# Side-chain requirements for a minibinder against a periplasmic binding protein

The site on this periplasmic binding protein mixes tryptophans and aliphatic side chains with charged groups and exposed backbone, mostly in loops. A binder must cover the nonpolar surface without taking water from polar groups and leaving them unpartnered. The starting design is a helical minibinder of 67 residues.

Target sequence: MHRIVSLAPSATAIVRALDAGDRLVGVTAHCEVEGVPRLGGWLNPDLDRLADLDPDLVLTNDHLQADLREELCDRGFTVAHAEPVTLDDVLTTFRTIGDAIGLSDRGQSLEARARDRIDRIRAGTPDGEDRPVVYCEEWGDPPMAAGNWVPEAVRVAGGRYPFVEPGERSREVERETVEATDPAVAIVHHCGAGEPSTQPLVEREWDLDATVHVIDDSLLNQPSPRLLDGIERLASIVSAV

Starting binder sequence: MIVTRDEFFEIMKEVAKEPKKGLILLMLLARNGEIDAMYEEYLENVDSGITARDFVKEVAEEYGKLL

The two are predicted to dock like this:
């Protein structure tokens, strides 16, 4: 596989973590790669321009891309498609994308290092029912508690997360529900925030004794290798409680 | 009038506020960087006379169908 088109920022990040960024011939508008043609949005890319790039493989990495995947297959492209929602799903994509691009050894190594990193974080956190509640808010109005892999990220980091079950979508929460859990930590990681800040939560009149922190949305909101940095940041915050 | 990227994002948040499906879609789009791509597409279409609000409503309706 010499010519890869990545249609998801998370898949682009994985390819780069496999040290294969030089194989990328097309990406979506917001991938962090220099000098690679942009194909537009991740749900509505320019398929004619994609065809002109003559890729060997197209990567998709979100359940919302399922219809796009079918259109790409109908046009005769080879597509590697995943729909990660749990932490295990995210880590598995490091290996399966490595397999898809013909770098199986690198994919297995990336997955193994990621799992070792998670194991080290988990081993350094306390066991038991005294773990602090951590509220993670990925959207402010209405307030949305983060779902998917975030509940597991919090548990690895030494916290408790009663708002959303692992693998379930983010959900709107009520003030009273959050207050009743008495969180020790609140994390603001709002999607798309240009200037991340604690102020959207702090200025809200909720009765919380939590320490309030920002984690950049790229560290918690995407199923990419950067999620491991987000988990380490969470662990650092939780340990200081 | 042509709005800024920040004004465009505020319009997206307002349009997506109701119904909840639209908000979920907006949140997913922001997570994958789609907002900037939508703003660039809006800018490419301003000569048609479409307002930012109408453009965002069309996007929210289309992406709401995907959920």
């Amino acid at each position: 596989m010499h010519r890869i088109v990545s249609l998801a920022p998370s898949a682009t990040a994985i390819v780069r973590a496999l040290d294969a960024g030089d194989r990328l011939v097309g990406v979506t508008a917001h991938c962090e790669v220099e000098g690679v043609p942009r194909l537009g949005g991740w749900l509505n890319p320019d398929l004619d321009r994609l065809a002109d790039l003559d890729p060997d493989l197209v990567l998709t990495n979100d359940h919302l891309q399922a219809d796009l995947r079918e259109e790409l297959c109908d046009r005769g492209f080879t597509v590697a498609h995943a729909e990660p929602v749990t932490l295990d799903d995210v880590l598995t994509t490091f290996r399966t994308i490595g397999d898809a691009i013909g770098l199986s050894d690198r994919g297995q190594s990336l997955e193994a290092r990621a799992r070792d990193r998670i194991d080290r974080i988990r081993a350094g956190t306390p066991d038991g029912e005294d773990r602090p509640v951590v509220y993670c808010e990925e959207w402010g109005d209405p307030p949305m508690a983060a779902g998917n892999w975030v509940p597991e990220a919090v548990r690895v980091a030494g916290g408790r997360y009663p708002f959303v079950e692992p693998g379930e979508r983010s959900r709107e929460v009520e003030r009273e529900t959050v207050e009743a859990t008495d969180p020790a930590v609140a994390i603001v990681h709002h999607c798309g925030a240009g200037e991340p800040s604690t102020q959207p939560l702090v200025e809200r009149e909720w009765d919380l004794d939590a320490t309030v922190h920002v984690i950049d949305d790229s560290l918690l909101n995407q199923p990419s290798p950067r999620l491991l940095d987000g988990i380490e940041r969470l662990a650092s915050i939780v340990s200081a409680v | 009038m042509i709005v800024t990227r920040d004004e465009f994002f505020e319009i997206m948040k307002e349009v997506a506020k109701e119904p909840k499906k639209g908000l979920i879609l907006l949140m997913l789009l922001a997570r994958n960087g789609e907002i900037d791509a939508m703003y660039e597409e809006y800018l490419e279409n301003v000569d048609s006379g479409i307002t930012a609000r109408d453009f965002v409503k069309e996007v929210a309706e289309e992406y709401g169908k995907l959920l």

Binder helix 1 meets target Trp139 and Asp141, while helix 2 reaches from Trp139 to the target's Trp42. Helices 3 and 4 touch the target loop that carries Trp42 and Leu43.

All structures and outcomes here come from computational prediction of the interface, not from measurement. Each mutant is made from and compared with the template, the best design up to that point.

## 1. Positions 31 and 34

Mutating arginine 31 to asparagine and glutamate 34 to histidine gives a mutant that scores far below the template. In the template, Arg31 hydrogen-bonds to the backbone of target Asn221, and Glu34 to that of target Trp42. The mutant cannot be placed reliably, so the fate of these bonds is unknown, and neither mutation can be singled out.

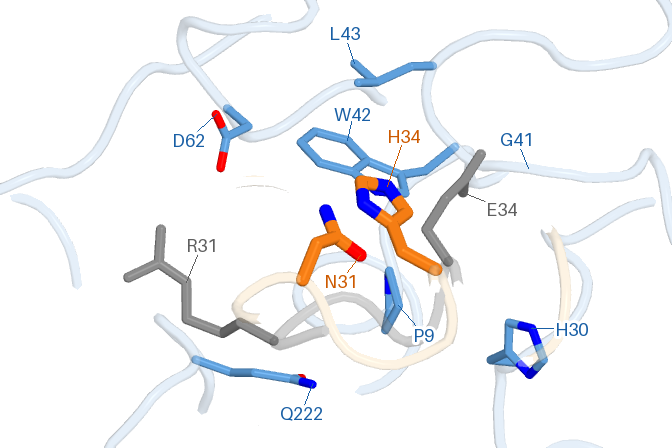
Arginine 31 to asparagine and glutamate 34 to histidine, overlaid on the template pose, with old side chains gray, new ones orange and target residues, including Trp42 and Gln222, blue. These views use one predicted model apiece and draw its polar contacts as dashes; the description keeps to bonds found in a majority of the models.

## 2. Positions 17 and 28

Together, lysine 17 to alanine and leucine 28 to phenylalanine are predicted to destabilize the complex greatly. Binder Lys17 forms a salt bridge with target Asp141, and binder Leu28 rests on target Leu64. Alanine cannot keep that bridge, a plausible cost, but the mutant's position is uncertain and the phenylalanine may also contribute.

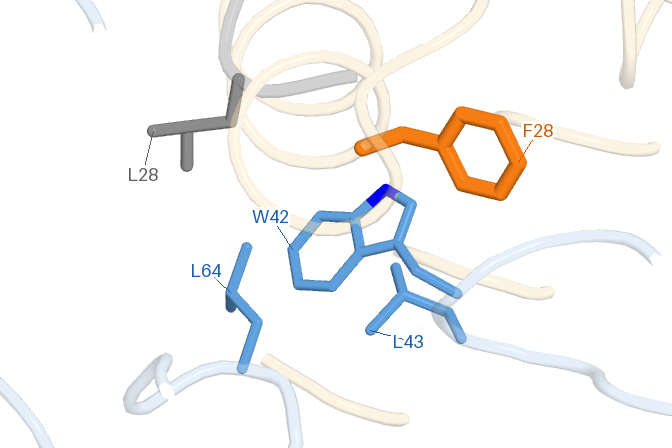
Leucine 28 to phenylalanine, overlaid on the template pose beside target Trp42, Leu43 and Leu64.

## 3. Positions 29 and 67

With leucine 29 to glutamate and leucine 67 to phenylalanine, the design is predicted to bind more weakly. Binder Leu29 lies against target Trp42, whereas binder Leu67 only grazes the target. No dependable model of the complex emerges, but a carboxylate in place of a nonpolar contact is the likelier cause.

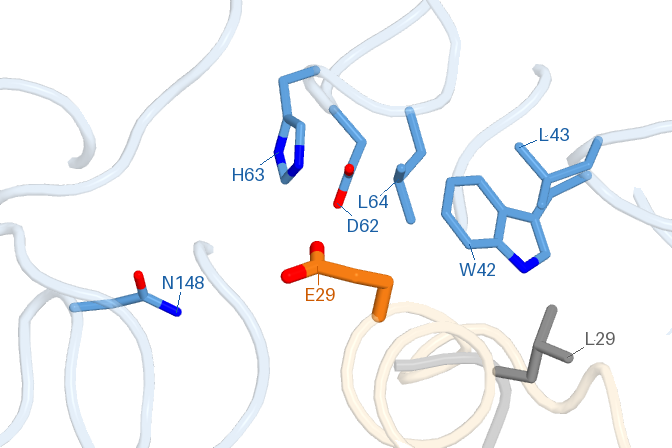
Leucine 29 to glutamate, overlaid on the template pose near target Trp42, Asp62 and Leu64.

## 4. Position 9

The phenylalanine 9 to leucine mutant scores below the template. The original ring contacts target Trp139 and Gly192. Leucine is also hydrophobic but has no flat face and may cover this surface less well, although its placement is too uncertain to confirm this.

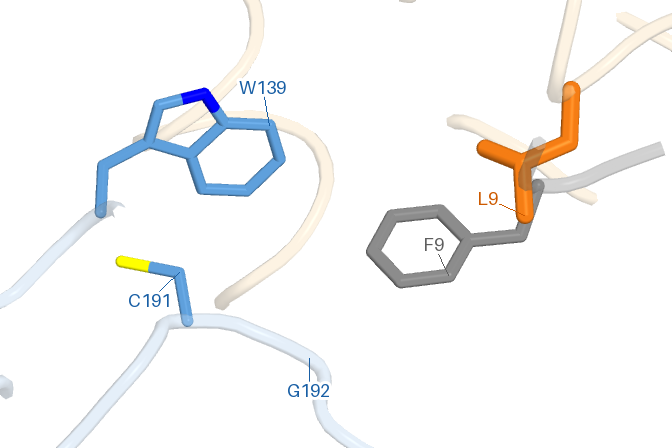
Phenylalanine 9 to leucine, with target Trp139, Cys191 and Gly192.

## 5. Positions 13 and 63

Combining lysine 13 to tyrosine with tyrosine 63 to isoleucine is predicted to destabilize the complex. Binder Lys13 lies along target Trp139, and binder Tyr63 meets target Leu43. Two separate contacts change at once and the new arrangement is unresolved, so the cause remains open.

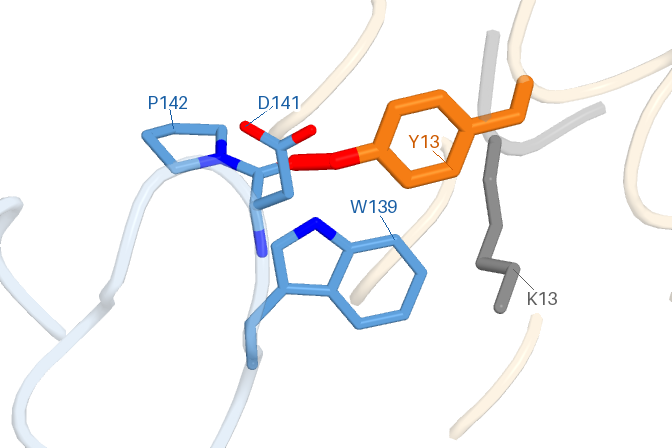
Lysine 13 to tyrosine, with target Trp139, Asp141 and Pro142.

## 6. Position 23

Changing leucine 23 to asparagine yields a mutant predicted to bind more weakly. The leucine sits against the rings of target Trp139 and Pro142. The mutant has no trustworthy bound model, but a polar amide would probably gain little in return for shedding water here.

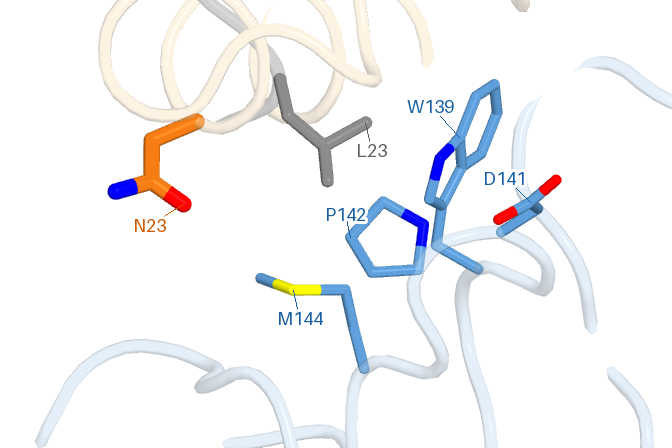
Leucine 23 to asparagine, with target Trp139, Pro142 and Met144.

## 7. Position 63

Tyrosine 63 to phenylalanine scores about level with the template. Either ring contacts target Leu43, suggesting that the hydroxyl adds little. The mutation is not carried forward.

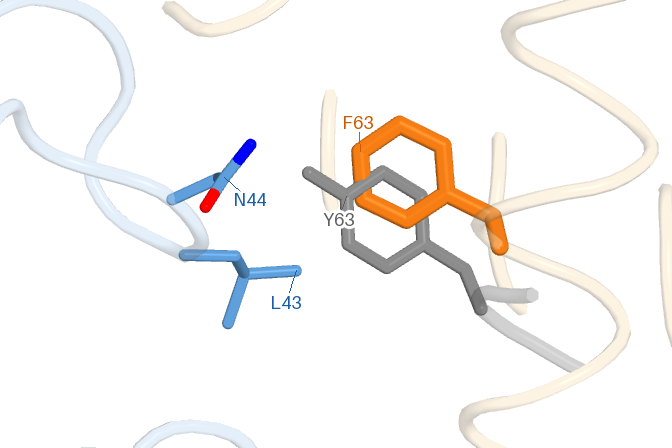
Tyrosine 63 to phenylalanine, with target Leu43 and Asn44.

## 8. Positions 31 and 34

The mutant carrying arginine 31 to methionine and glutamate 34 to glutamine is predicted to bind much more weakly. Its contacts cannot be assigned reliably. Methionine cannot reproduce arginine's side-chain hydrogen bond to target Asn221, and glutamine removes the charge that faces the backbone of target Trp42. Either loss could matter.

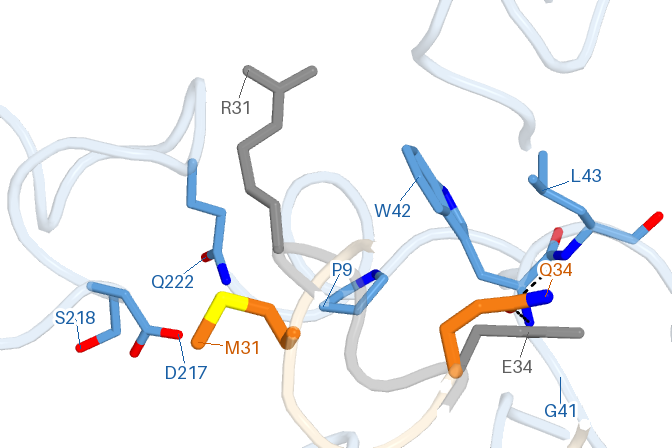
Arginine 31 to methionine and glutamate 34 to glutamine, with target Gly41, Trp42 and Gln222.

## 9. Position 31

Alone, arginine 31 to valine leaves predicted binding essentially unchanged. Valine gives up the hydrogen bond to target Asn221 but contacts that residue and Cys191, and its backbone still bonds to target Gln222. Binder Leu66 gains contact with target Leu43, while binder Gly33 loses its bond to target His30.

Arginine thus appears replaceable, which points toward position 34 in mutants 1 and 8, though those carry other residues at 31. The starting design remains the template.

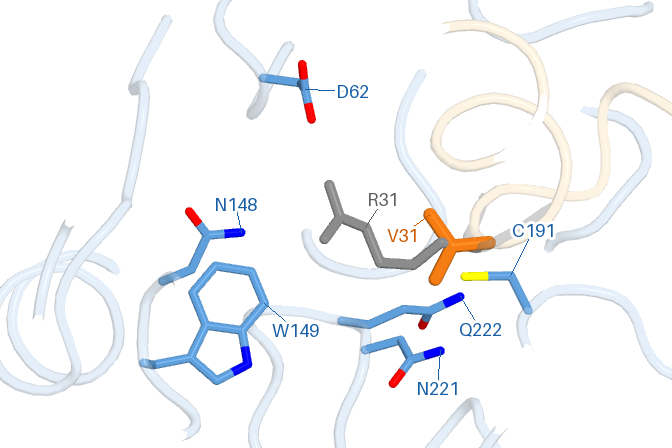
Arginine 31 to valine, with target Cys191, Asn221 and Gln222.

## 10. Position 23

Leucine 23 to alanine is predicted to stabilize the complex, and this mutant becomes the template. Alanine keeps contact with target Pro142 but no longer reaches Trp139. Binder Ile24 now meets target Met144, binder Arg31 meets target Cys191, and binder Glu34 adds a hydrogen bond to the backbone of target Leu43. The bond from binder Gly33 to target His30 is lost.

A small side chain may let the helix settle more favorably, without the polarity that asparagine brings.

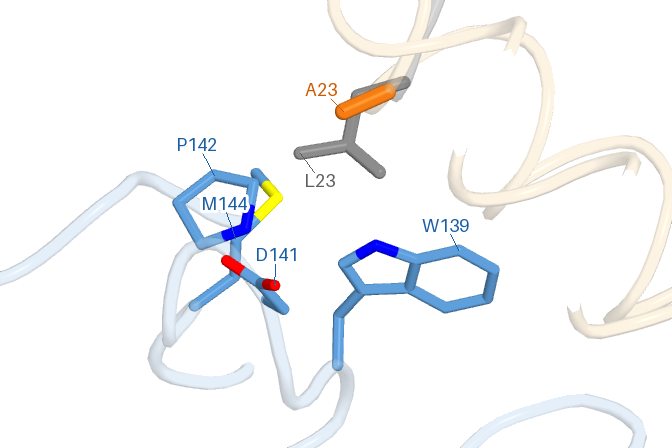
Leucine 23 to alanine, with target Trp139, Pro142 and Met144.

## 11. Position 13

The lysine 13 to glutamine mutant scores below the new template. Glutamine still touches target Trp139 and also reaches Asp141, and other helix 1 residues gain contacts. However, binder Leu26 leaves target Trp139, binder Met27 leaves target Cys191, and binder Glu34 loses its bond to target Leu43. Lysine's positive charge may suit this aromatic, acidic neighborhood better than a neutral amide does.

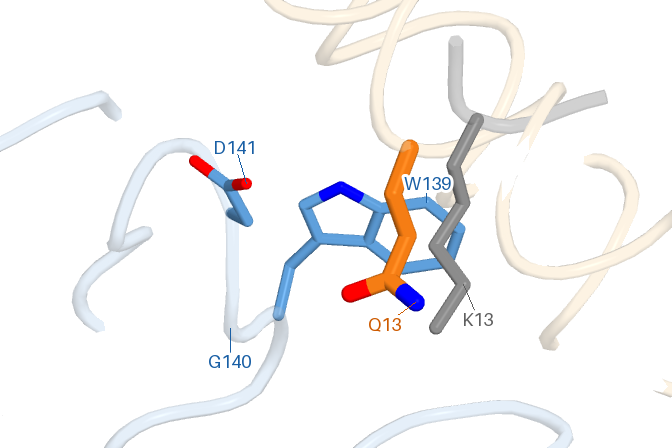
Lysine 13 to glutamine, with target Trp139, Gly140 and Asp141.

## 12. Position 34

Mutating glutamate 34 to aspartate is predicted to destabilize the complex severely. Aspartate keeps the bond to the backbone of target Trp42 and adds another to that residue, but misses the Leu43 backbone. Binder Arg5 loses its bond to target Gly192, and binder Ile24 leaves target Met144.

Since the charge is conserved, reach probably matters: a carboxylate one methylene closer to the helix may engage the loop only by shifting the binder.

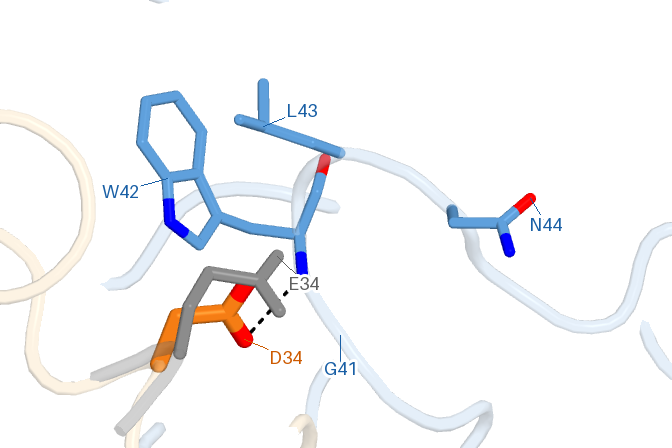
Glutamate 34 to aspartate, with target Gly41, Trp42, Leu43 and Asn44.

## 13. Positions 23 and 36

Alanine 23 to methionine, paired with aspartate 36 to serine, scores far below the template. Methionine contacts target Trp139 instead of Pro142, and serine rests on target His30, which aspartate only brushes. Binder Ile24 loses target Met144, and binder Met27 loses target Ser170 and Cys191. This fits the idea that bulk at 23 displaces helix 2, although the serine's share is unknown.

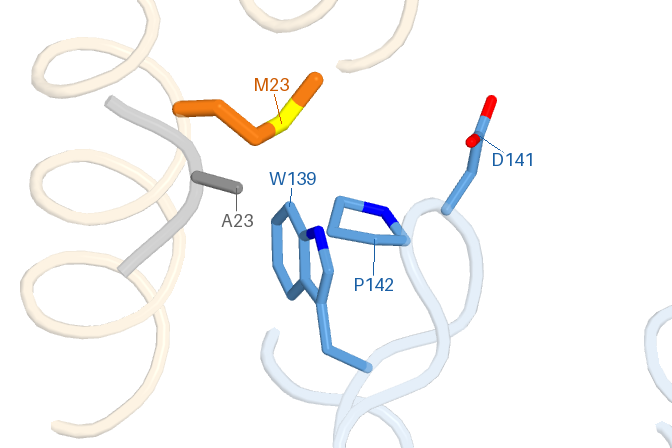
Alanine 23 to methionine, with target Trp139, Asp141 and Pro142.

## 14. Position 25

With leucine 25 to isoleucine, the design is predicted to bind more tightly, and Ile25 joins Ala23 in the template. Leucine has no consistent target contact, and isoleucine only skims target Leu64. Binder Ala16 gains contact with target Trp139 as binder Phe9 loses it, and binder Arg5 and Ile24 lose their hold on target Gly192 and Met144, respectively. These contacts do not explain the gain, which may arise from packing within the binder.

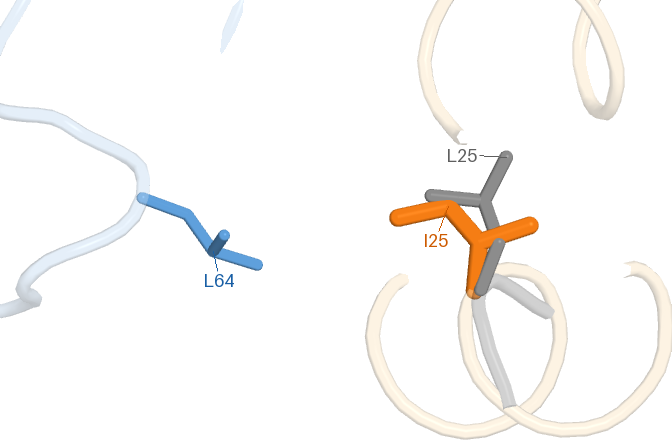
Leucine 25 to isoleucine, with target Leu64.

## 15. Position 13

Made in the Ile25 template, lysine 13 to glutamine is predicted to weaken binding greatly. Both side chains contact target Trp139, and the mutant even adds contacts from binder Ile24 to target Arg169 and from binder Asp36 to target His30. The contacts leave the large drop unexplained, but every replacement of this lysine removes a positive charge, which suggests an electrostatic role.

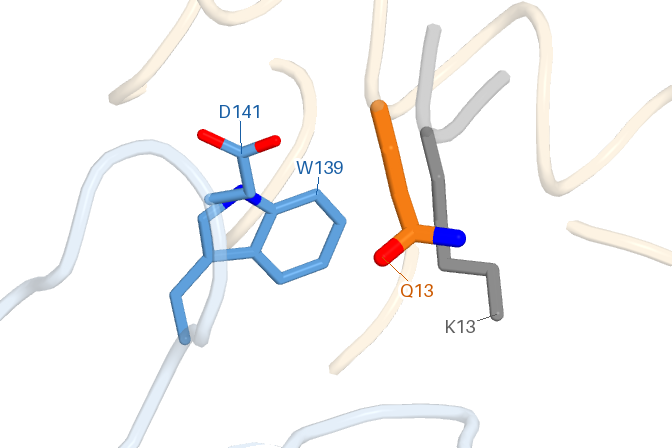
Lysine 13 to glutamine, with target Trp139 and Asp141.

## 16. Position 34

Glutamate 34 to lysine scores far below the template. Here the glutamate lies against target Gly41 and Trp42 and bonds to the Trp42 backbone. The mutant's bound position is uncertain, but an ammonium group cannot accept a hydrogen bond from a backbone NH, so this anchor is presumably lost.

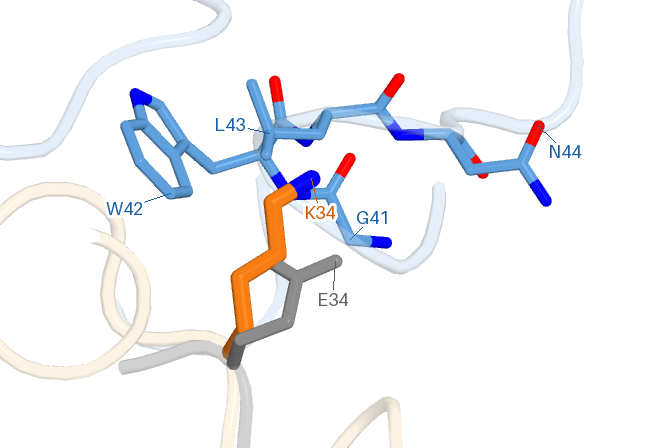
Glutamate 34 to lysine, overlaid on the template pose beside target Gly41, Trp42 and Leu43.

## 17. Positions 24 and 28

Isoleucine 24 to leucine and leucine 28 to tryptophan together are predicted to stabilize the complex, and both are kept. Leu24 rests on target Met144, which isoleucine only grazes. Trp28 retains contact with target Leu64, extends to Asp62 and Arg169, and hydrogen-bonds to Asp62. Binder Met27 regains target Cys191, and binder Glu34 again bonds to the backbone of target Leu43.

An indole offers both a broad face and an NH donor, which seems to suit this mixed patch. The phenylalanine of mutant 2 lacks that donor, but neither mutant isolates position 28.

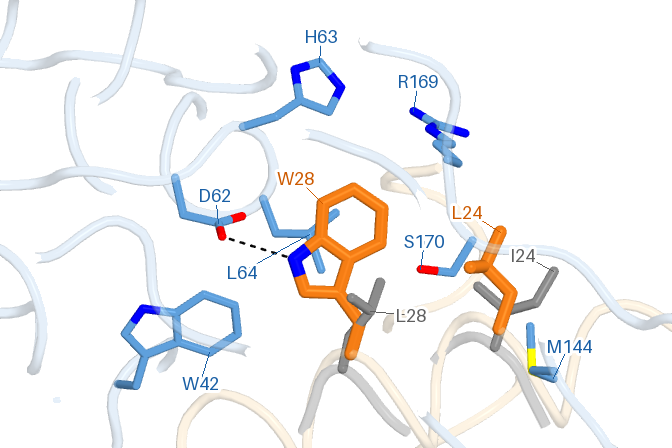
Leucine 28 to tryptophan and isoleucine 24 to leucine, with target Asp62, Leu64, Met144 and Arg169.

## The final design and what the target favors

Mutant 17 is the best design overall. It carries Ala23, Leu24, Ile25 and Trp28, scores far above the starting design, and has a confidently predicted interface.

Final binder sequence: MIVTRDEFFEIMKEVAKEPKKGALILMWLARNGEIDAMYEEYLENVDSGITARDFVKEVAEEYGKLL

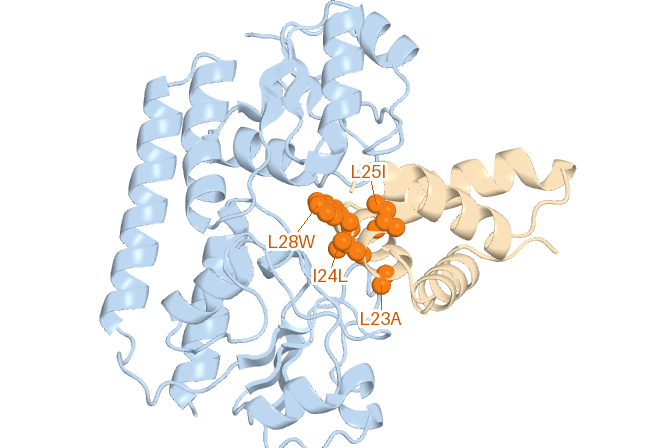
The final complex, with the target pale blue, the binder pale orange and side chains that differ from the start as orange spheres.

Binder helix 2 carries the center of the modelled interface. The predictions favor a small nonpolar residue at 23 against target Pro142, isoleucine at 25, and the pairing of leucine at 24, on target Met144, with tryptophan at 28, beside target Asp62 and Leu64. Binder Met27 and Ala30, neither of them varied, cover target Trp139 and Cys191, while binder Leu29 gives target Trp42 a hydrophobic partner.

On either side, the predictions favor glutamate at 34, with the reach to accept hydrogen bonds from the target backbone at Trp42 and Leu43, along with lysine at 13 against target Trp139 and phenylalanine at 9 beside target Gly192. The salt bridge from binder Lys17 to target Asp141 is probably worth keeping, though it is never tested alone. The starting design tolerates phenylalanine at 63 and valine at 31, but binder Arg31 forms a salt bridge with target Glu138 in the final model, so that tolerance may not carry over.

The changes to avoid, on these predictions, are shortening the side chain or reversing the charge at 34, neutralizing 13, and placing a polar amide at 23. Paired mutations also caution against a long side chain at 23 and a carboxylate at 29.